The target is a type II toxin-antitoxin system PemK/MazF family toxin.

Target sequence: MQREIQQGEIYWSSQPFIKCHIQKGSRPYLVISSRNSRGYVTVLPVTSKIKIIANRDNIVVKGKRNQVLLDQPQTVPISTLGRYLDRLNPEEVNEILIAMFDYFSCFK

Starting minibinder: MRRRRLTNEEFYEGLQEIVDFLEENEIPREDADVINRNFAAIAYYLQEQAERQGDKKILKKLKKLAKRMQKLQKKYGVPDLLAELD

In silico complex, binder last:
């Protein structure tokens, strides 16, 4: 039975993106693209540790402020996604994609 | 927040601007690496949207743009993240 993952959904998952010799537990990931027929999704890391730094955008997860790390997209197997956490509406997902474009302007 | 959603063409134009910039300029590899990852994420999003909508024109344009980006990926020594756009 194959799960159907939707854009905007946030899942717990353990993806390697921390430069640390310690194994990390689950972190939330936002799905921005789903290729269910191929079994992969493209995700962005989400953190509840709010910092004022470039390359982040603010979102609300379960009523609490979180941030999306715009410069760390990953394409991962759907099987690596754990528990469902929350979902952004389509307008919120669109805002994240625009922010990714805005981040690009920092290199011009 | 009341931002309007971008159309497929507007997403494509944003991706095209990134490629145009990289073809006309040189930047450090570490910056190209970040751009490469962001480009790929947006490109796959656009591919999914266009496929769902039957937007064959955007899909054709995106494939051509992806080939241009893959040359830049090789130029900068960053990973080919676009193999699945064929």
């Amino acid at each position: 039975m194959q799960r159907e993952i939707q854009q905007g959904e946030i899942y717990w998952s353990s993806q390697p993106f921390i430069k640390c010799h310690i194994q990390k537990g689950s972190r939330p990931y936002l799905v921005i693209s789903s290729r269910n027929s191929r079994g992969y999704v493209t995700v962005l890391p989400v953190t509840s540790k709010i910092k004022i730094i470039a390359n982040r955008d603010n979102i609300v997860v379960k009523g609490k402020r979180n941030q999306v790390l715009l410069d760390q997209p990953q394409t991962v197997p759907i099987s690596t996604l754990g528990r469902y956490l929350d979902r952004l509406n389509p307008e919120e997902v669109n805002e994240i994609l625009i922010a990714m474009f805005d981040y690009f302007s920092c290199f011009k | 927040m009341r931002r309007r959603r971008l159309t497929n063409e507007e997403f494509y134009e944003g991706l095209q601007e990134i490629v145009d910039f990289l073809e006309e300029n040189e930047i450090p590899r570490e910056d190209a690496d970040v751009i490469n990852r962001n480009f790929a994420a947006i490109a796959y999003y656009l591919q999914e949207q266009a496929e769902r909508q039957g937007d064959k024109k955007i899909l054709k344009k995106l494939k051509k743009l992806a080939k241009r980006m893959q040359k830049l990926q090789k130029k900068y020594g960053v990973p080919d993240l676009l193999a699945e756009l064929d």

All structures and binding outcomes here come from computation rather than measurement.

## Positions 5 and 41

What happens when the binder takes R to E at position 5 and A to G at position 41? The variant comes out behind in the prediction, so the starting design remains the reference until something beats it. R5 touches target N94 and A41 touches target P73, but the variant has no reliable placement, and neither swap can be singled out.

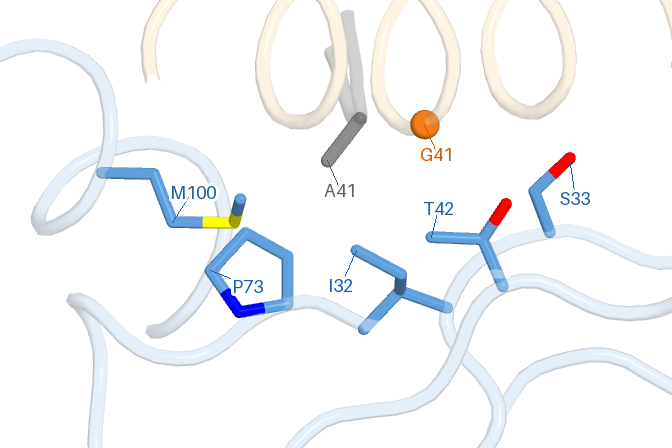
A to G at position 41 near target P73 and M100, with the old side chain gray, the new orange and target residues blue. Dashes in these pictures mark polar contacts in a single prediction; the text goes by what most predictions agree on, which may be fewer bonds.

## Position 15

How does L to F at position 15 fare? It falls behind in the prediction. L15, in the first helix, rests against target F101. A rigid ring may crowd that spot, though the variant's position is too uncertain to tell.

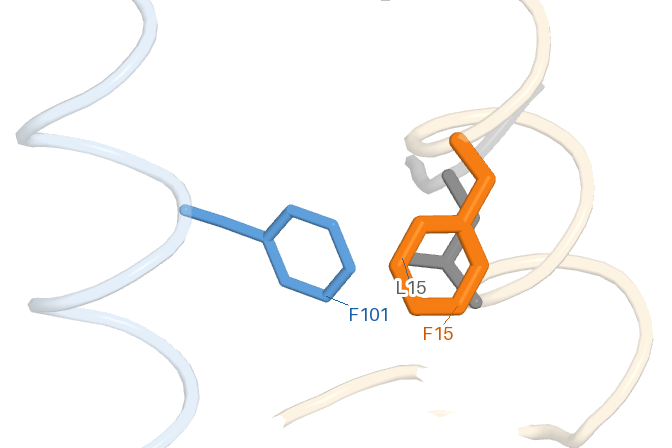
L to F at position 15, beside target F101.

## Position 6

And L to V at position 6? The prediction puts it far behind. L6 reaches from a loop to target I98 and F101. Shorter valine may not span that distance, but no dependable model of the complex confirms this.

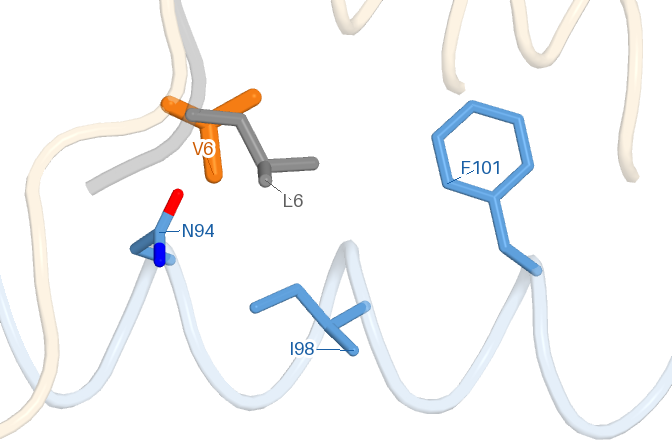
L to V at position 6, overlaid on the reference pose near target N94, I98 and F101.

## Positions 18 and 34

What about I to L at position 18 with V to P at position 34? The pair comes out about level in the prediction and is not kept. Residue 18 holds target F101 and trades F104 for F107, while residue 34 leaves target Y103 and F107 for F104. These exchanges may roughly cancel.

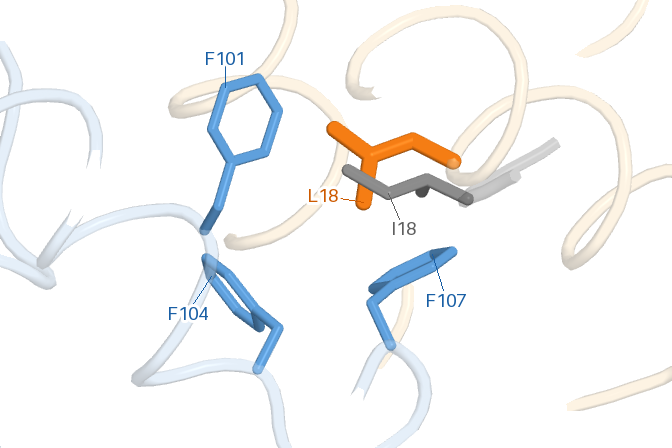
I to L at position 18, among target F101, F104 and F107.

## Positions 4 and 38

What follows from R to H at position 4 and N to L at position 38? This variant comes out far ahead in the prediction and becomes the reference. H4 gains a backbone hydrogen bond to target N94. In the second helix, polar N38 meets only target M100, whereas leucine also reaches Y103 and F104. A nonpolar side chain plausibly suits that oily patch, although the swaps are not tested separately.

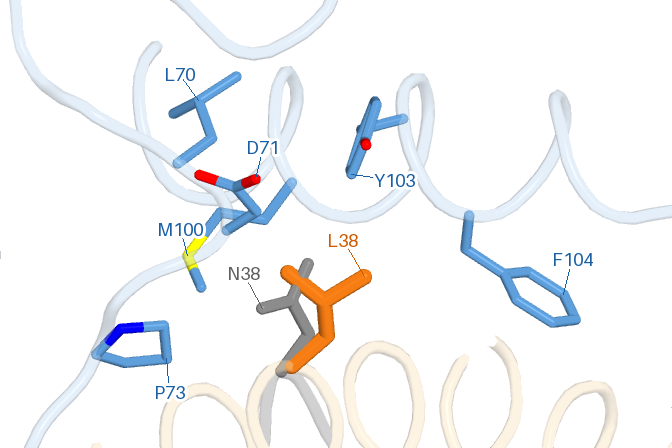
N to L at position 38, facing target M100, Y103 and F104.

## Position 5

Does R to I at position 5 matter? The prediction is about even, and the reference stays. Both side chains lean on target N94, suggesting that this contact needs no positive charge.

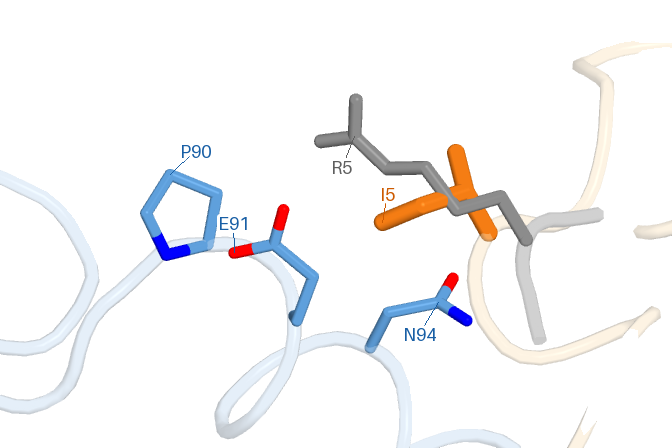
R to I at position 5, near target P90, E91 and N94.

## Position 49

Where does Q to V at position 49 land? About level in the prediction, so it is set aside. Valine cannot make glutamine's hydrogen bond to target Q7. That bond may be dispensable, or offset by binder R2's new contacts with target I98 and D102.

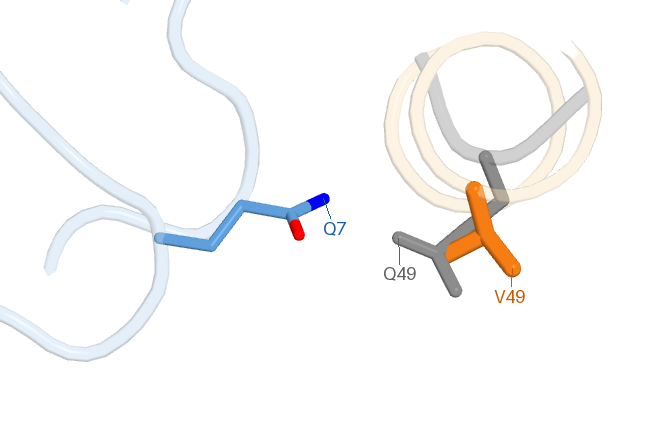
Q to V at position 49, beside target Q7.

## Position 37

What does R to T at position 37 do? It drops the variant far behind in the prediction. Either residue touches target P73, but binder A41 loses P73, I42 loses target M100, and H4 loses its bond to target N94. Threonine, a poor helix former, may disturb how the binder sits.

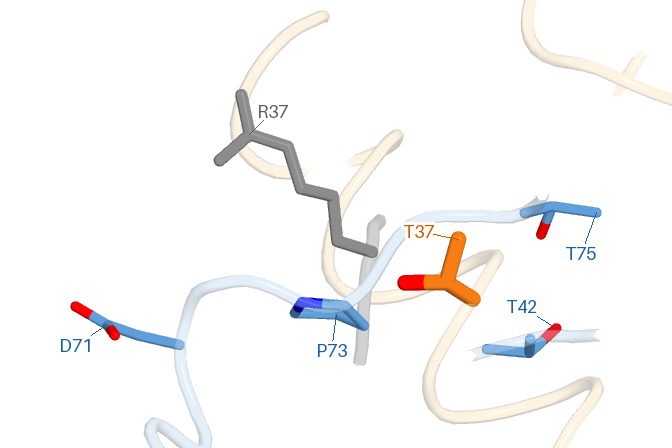
R to T at position 37, near target D71 and P73.

## Positions 47 and 49

What if Q to H at position 47 accompanies Q to V at position 49? The prediction is roughly a tie, and neither is kept. Their hydrogen bonds to target R35 and Q7 disappear, as does binder E51's salt bridge to R35, while E48 gains a bond to target S34. The lost polar links seem to contribute little.

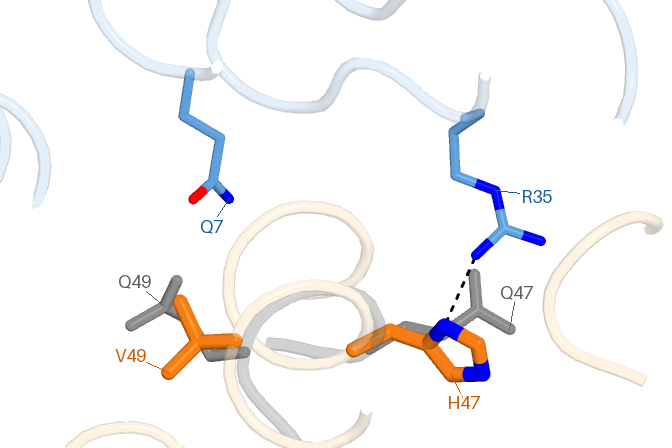
Q to H at position 47 and Q to V at position 49, with target R35 and Q7.

## Position 38

How does L to V at position 38 compare? It comes out far behind in the prediction. Valine keeps target M100 and touches P73, but misses Y103 and F104. Since both side chains are nonpolar, this lone swap suggests that reach matters.

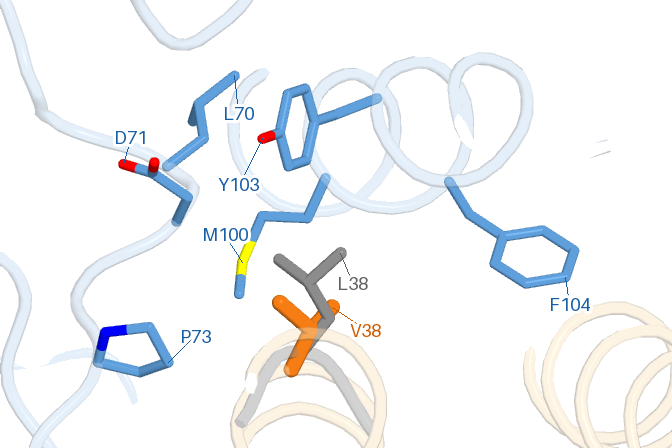
L to V at position 38, near target P73, M100, Y103 and F104.

## Position 17

What comes of E to Q at position 17? In the prediction, the variant trails far behind. Glutamine is similar in size but neutral, so the salt bridge to target K108 goes, leaving only a graze of F104. The charge pair appears important in this reference, although an earlier variant loses it and stays level.

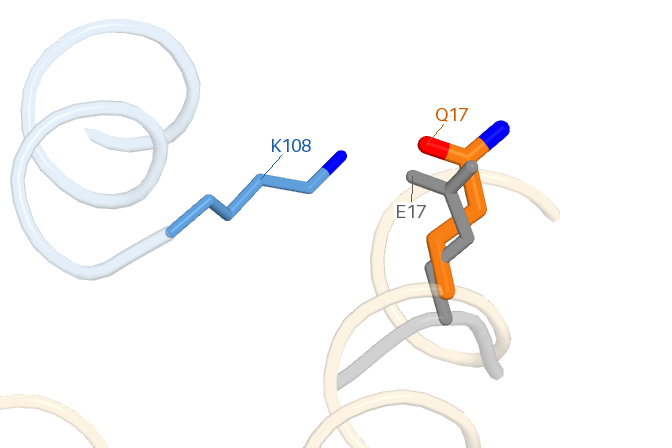
E to Q at position 17, beside target K108.

## Position 11

And F to L at position 11? It comes out ahead in the prediction and becomes the reference. Leucine keeps target F101 but gives up L97, and binder L15 and I18 also slip off F101. These losses do not explain the improvement.

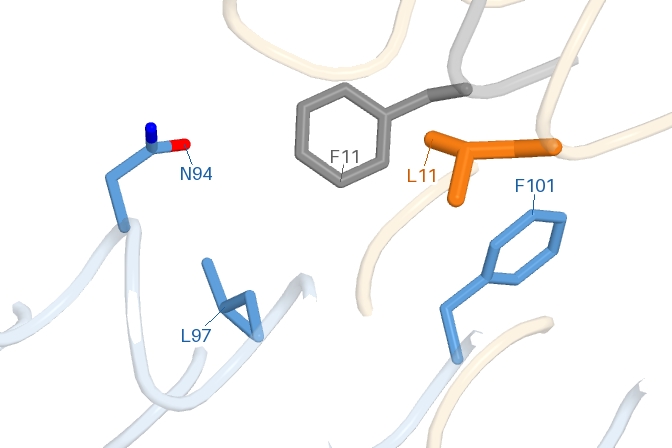
F to L at position 11, near target N94, L97 and F101.

## Positions 5, 51 and 84

What happens with R to I at position 5, E to D at position 51 and E to Y at position 84? Together they move ahead in the prediction, and all enter the reference. I5 settles against target N94, D51 preserves the salt bridge to target R35, and Y84 extends a loop contact from target Y40 to T75. The broad ring may help, but the credit belongs to the set.

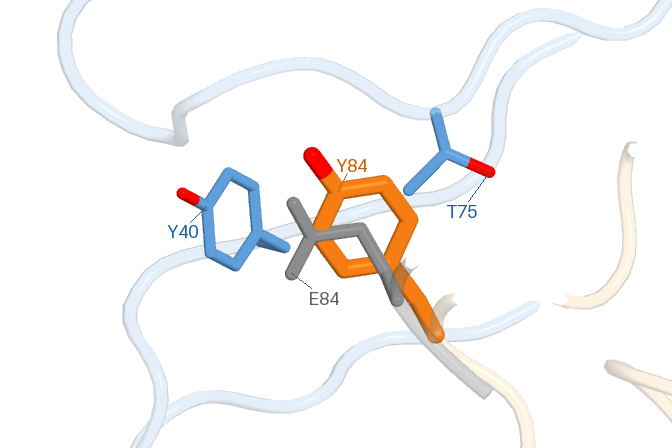
E to Y at position 84, with target Y40 and T75.

## Positions 38, 41 and 52

How about L to A at position 38, A to G at position 41 and R to D at position 52? The prediction leaves this variant far behind. Leucine's spread over target L70, D71, M100, Y103 and F104 shrinks to F104 alone, and glycine surrenders alanine's fit against target P73 and M100. Residue 52 hardly meets the target either way, so lost packing is the likelier cause.

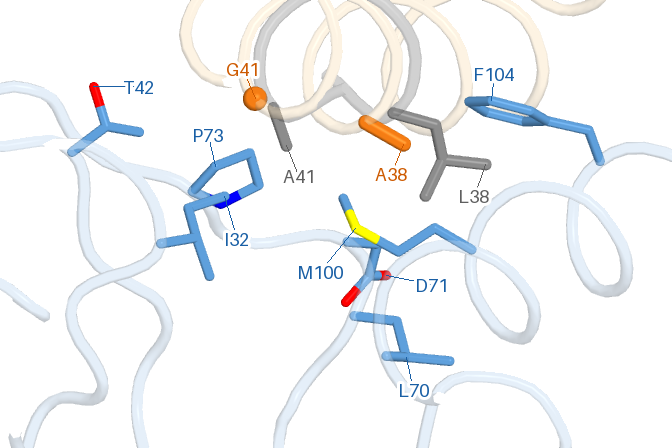
L to A at position 38 and A to G at position 41, near target P73, M100 and F104.

## Positions 6, 21 and 31

Where do L to V at position 6, F to M at position 21 and D to E at position 31 lead? The variant ends up behind in the prediction. V6 retains only target F101, M21 loses target F104 and K108, and E31 merely brushes target F107. Any of these thinner contacts could contribute.

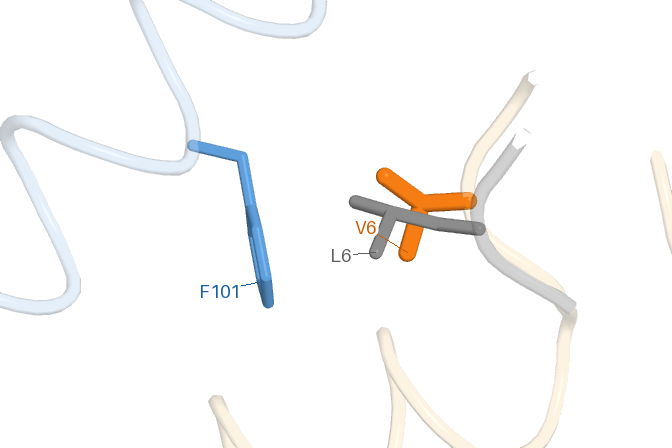
L to V at position 6 beside target F101, with the old binder overlaid on the new pose.

## Positions 15, 37 and 79

What of L to W at position 15, R to N at position 37 and P to D at position 79? They come out far behind in the prediction. R37 makes a salt bridge to target D71 and a hydrogen bond to its backbone. Neutral asparagine cannot supply that bridge, but without a trustworthy placement the cause stays open.

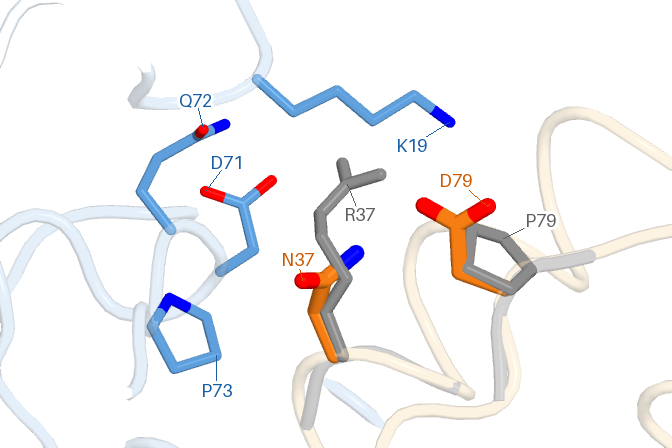
R to N at position 37 and P to D at position 79, overlaid on the reference pose near target K19, D71 and P73.

## Positions 33 and 38

Do D to A at position 33 and L to M at position 38 shift anything? The variant runs about level in the prediction, so the reference stands. Residue 33 has no lasting target contact before or after. Methionine, long and nonpolar, still reaches target M100, Y103 and F104, which may be enough.

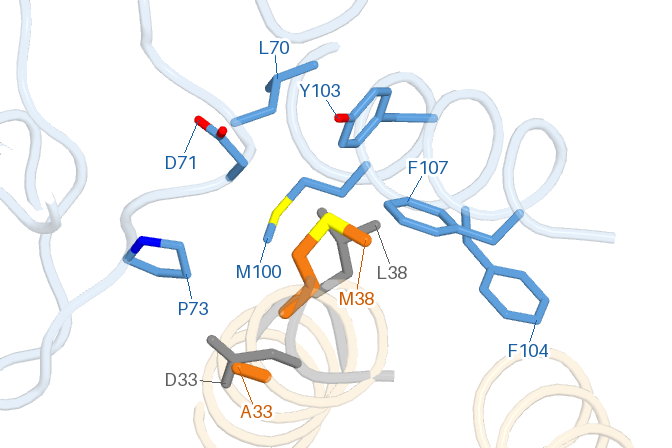
D to A at position 33 and L to M at position 38, with target M100, Y103 and F104.

## Positions 21, 34 and 48

What results from F to Y at position 21, V to N at position 34 and E to L at position 48? This combination falls behind in the prediction. Y21 adds a hydrogen bond to the backbone of target F107, but N34 loses target D71 and Y103, and L48 cannot hydrogen-bond to target Q7 or S34. The losses apparently outweigh the gain.

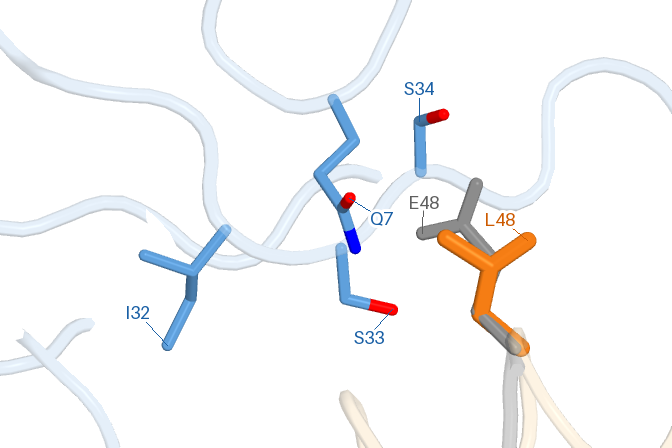
E to L at position 48, near target Q7, S33 and S34.

## What the target wants

The best design, far ahead of the start in the prediction, carries the swaps to H4, I5, L11, L38, D51 and Y84.

Its sequence: MRRHILTNEELYEGLQEIVDFLEENEIPREDADVINRLFAAIAYYLQEQADRQGDKKILKKLKKLAKRMQKLQKKYGVPDLLAYLD

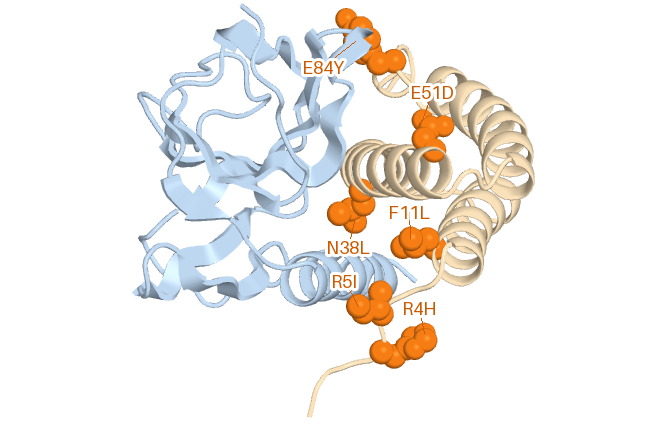
The final complex, with the target pale blue, the binder pale orange and changed side chains as orange spheres.

The predictions favor nonpolar cover for the target helix from L97 to F107, supplied by binder positions 6, 11, 18, 21, 34, 35, 38, 41 and 42. Position 38 does best with leucine or methionine, long enough to reach target M100, Y103 and F104 together. Leucine is also preferred over valine at position 6, and over phenylalanine at 11 and 15.

Around that core, they favor glutamate at 17 near target K108 and arginine at 37 beside target D71. A hydrogen-bonding glutamate at 48 and tyrosine at 84 have support only from combined swaps, while positions 5, 47 and 49 appear tolerant. The clearest predicted penalties to avoid come from shortening positions 6, 37 or 38, or neutralizing position 17.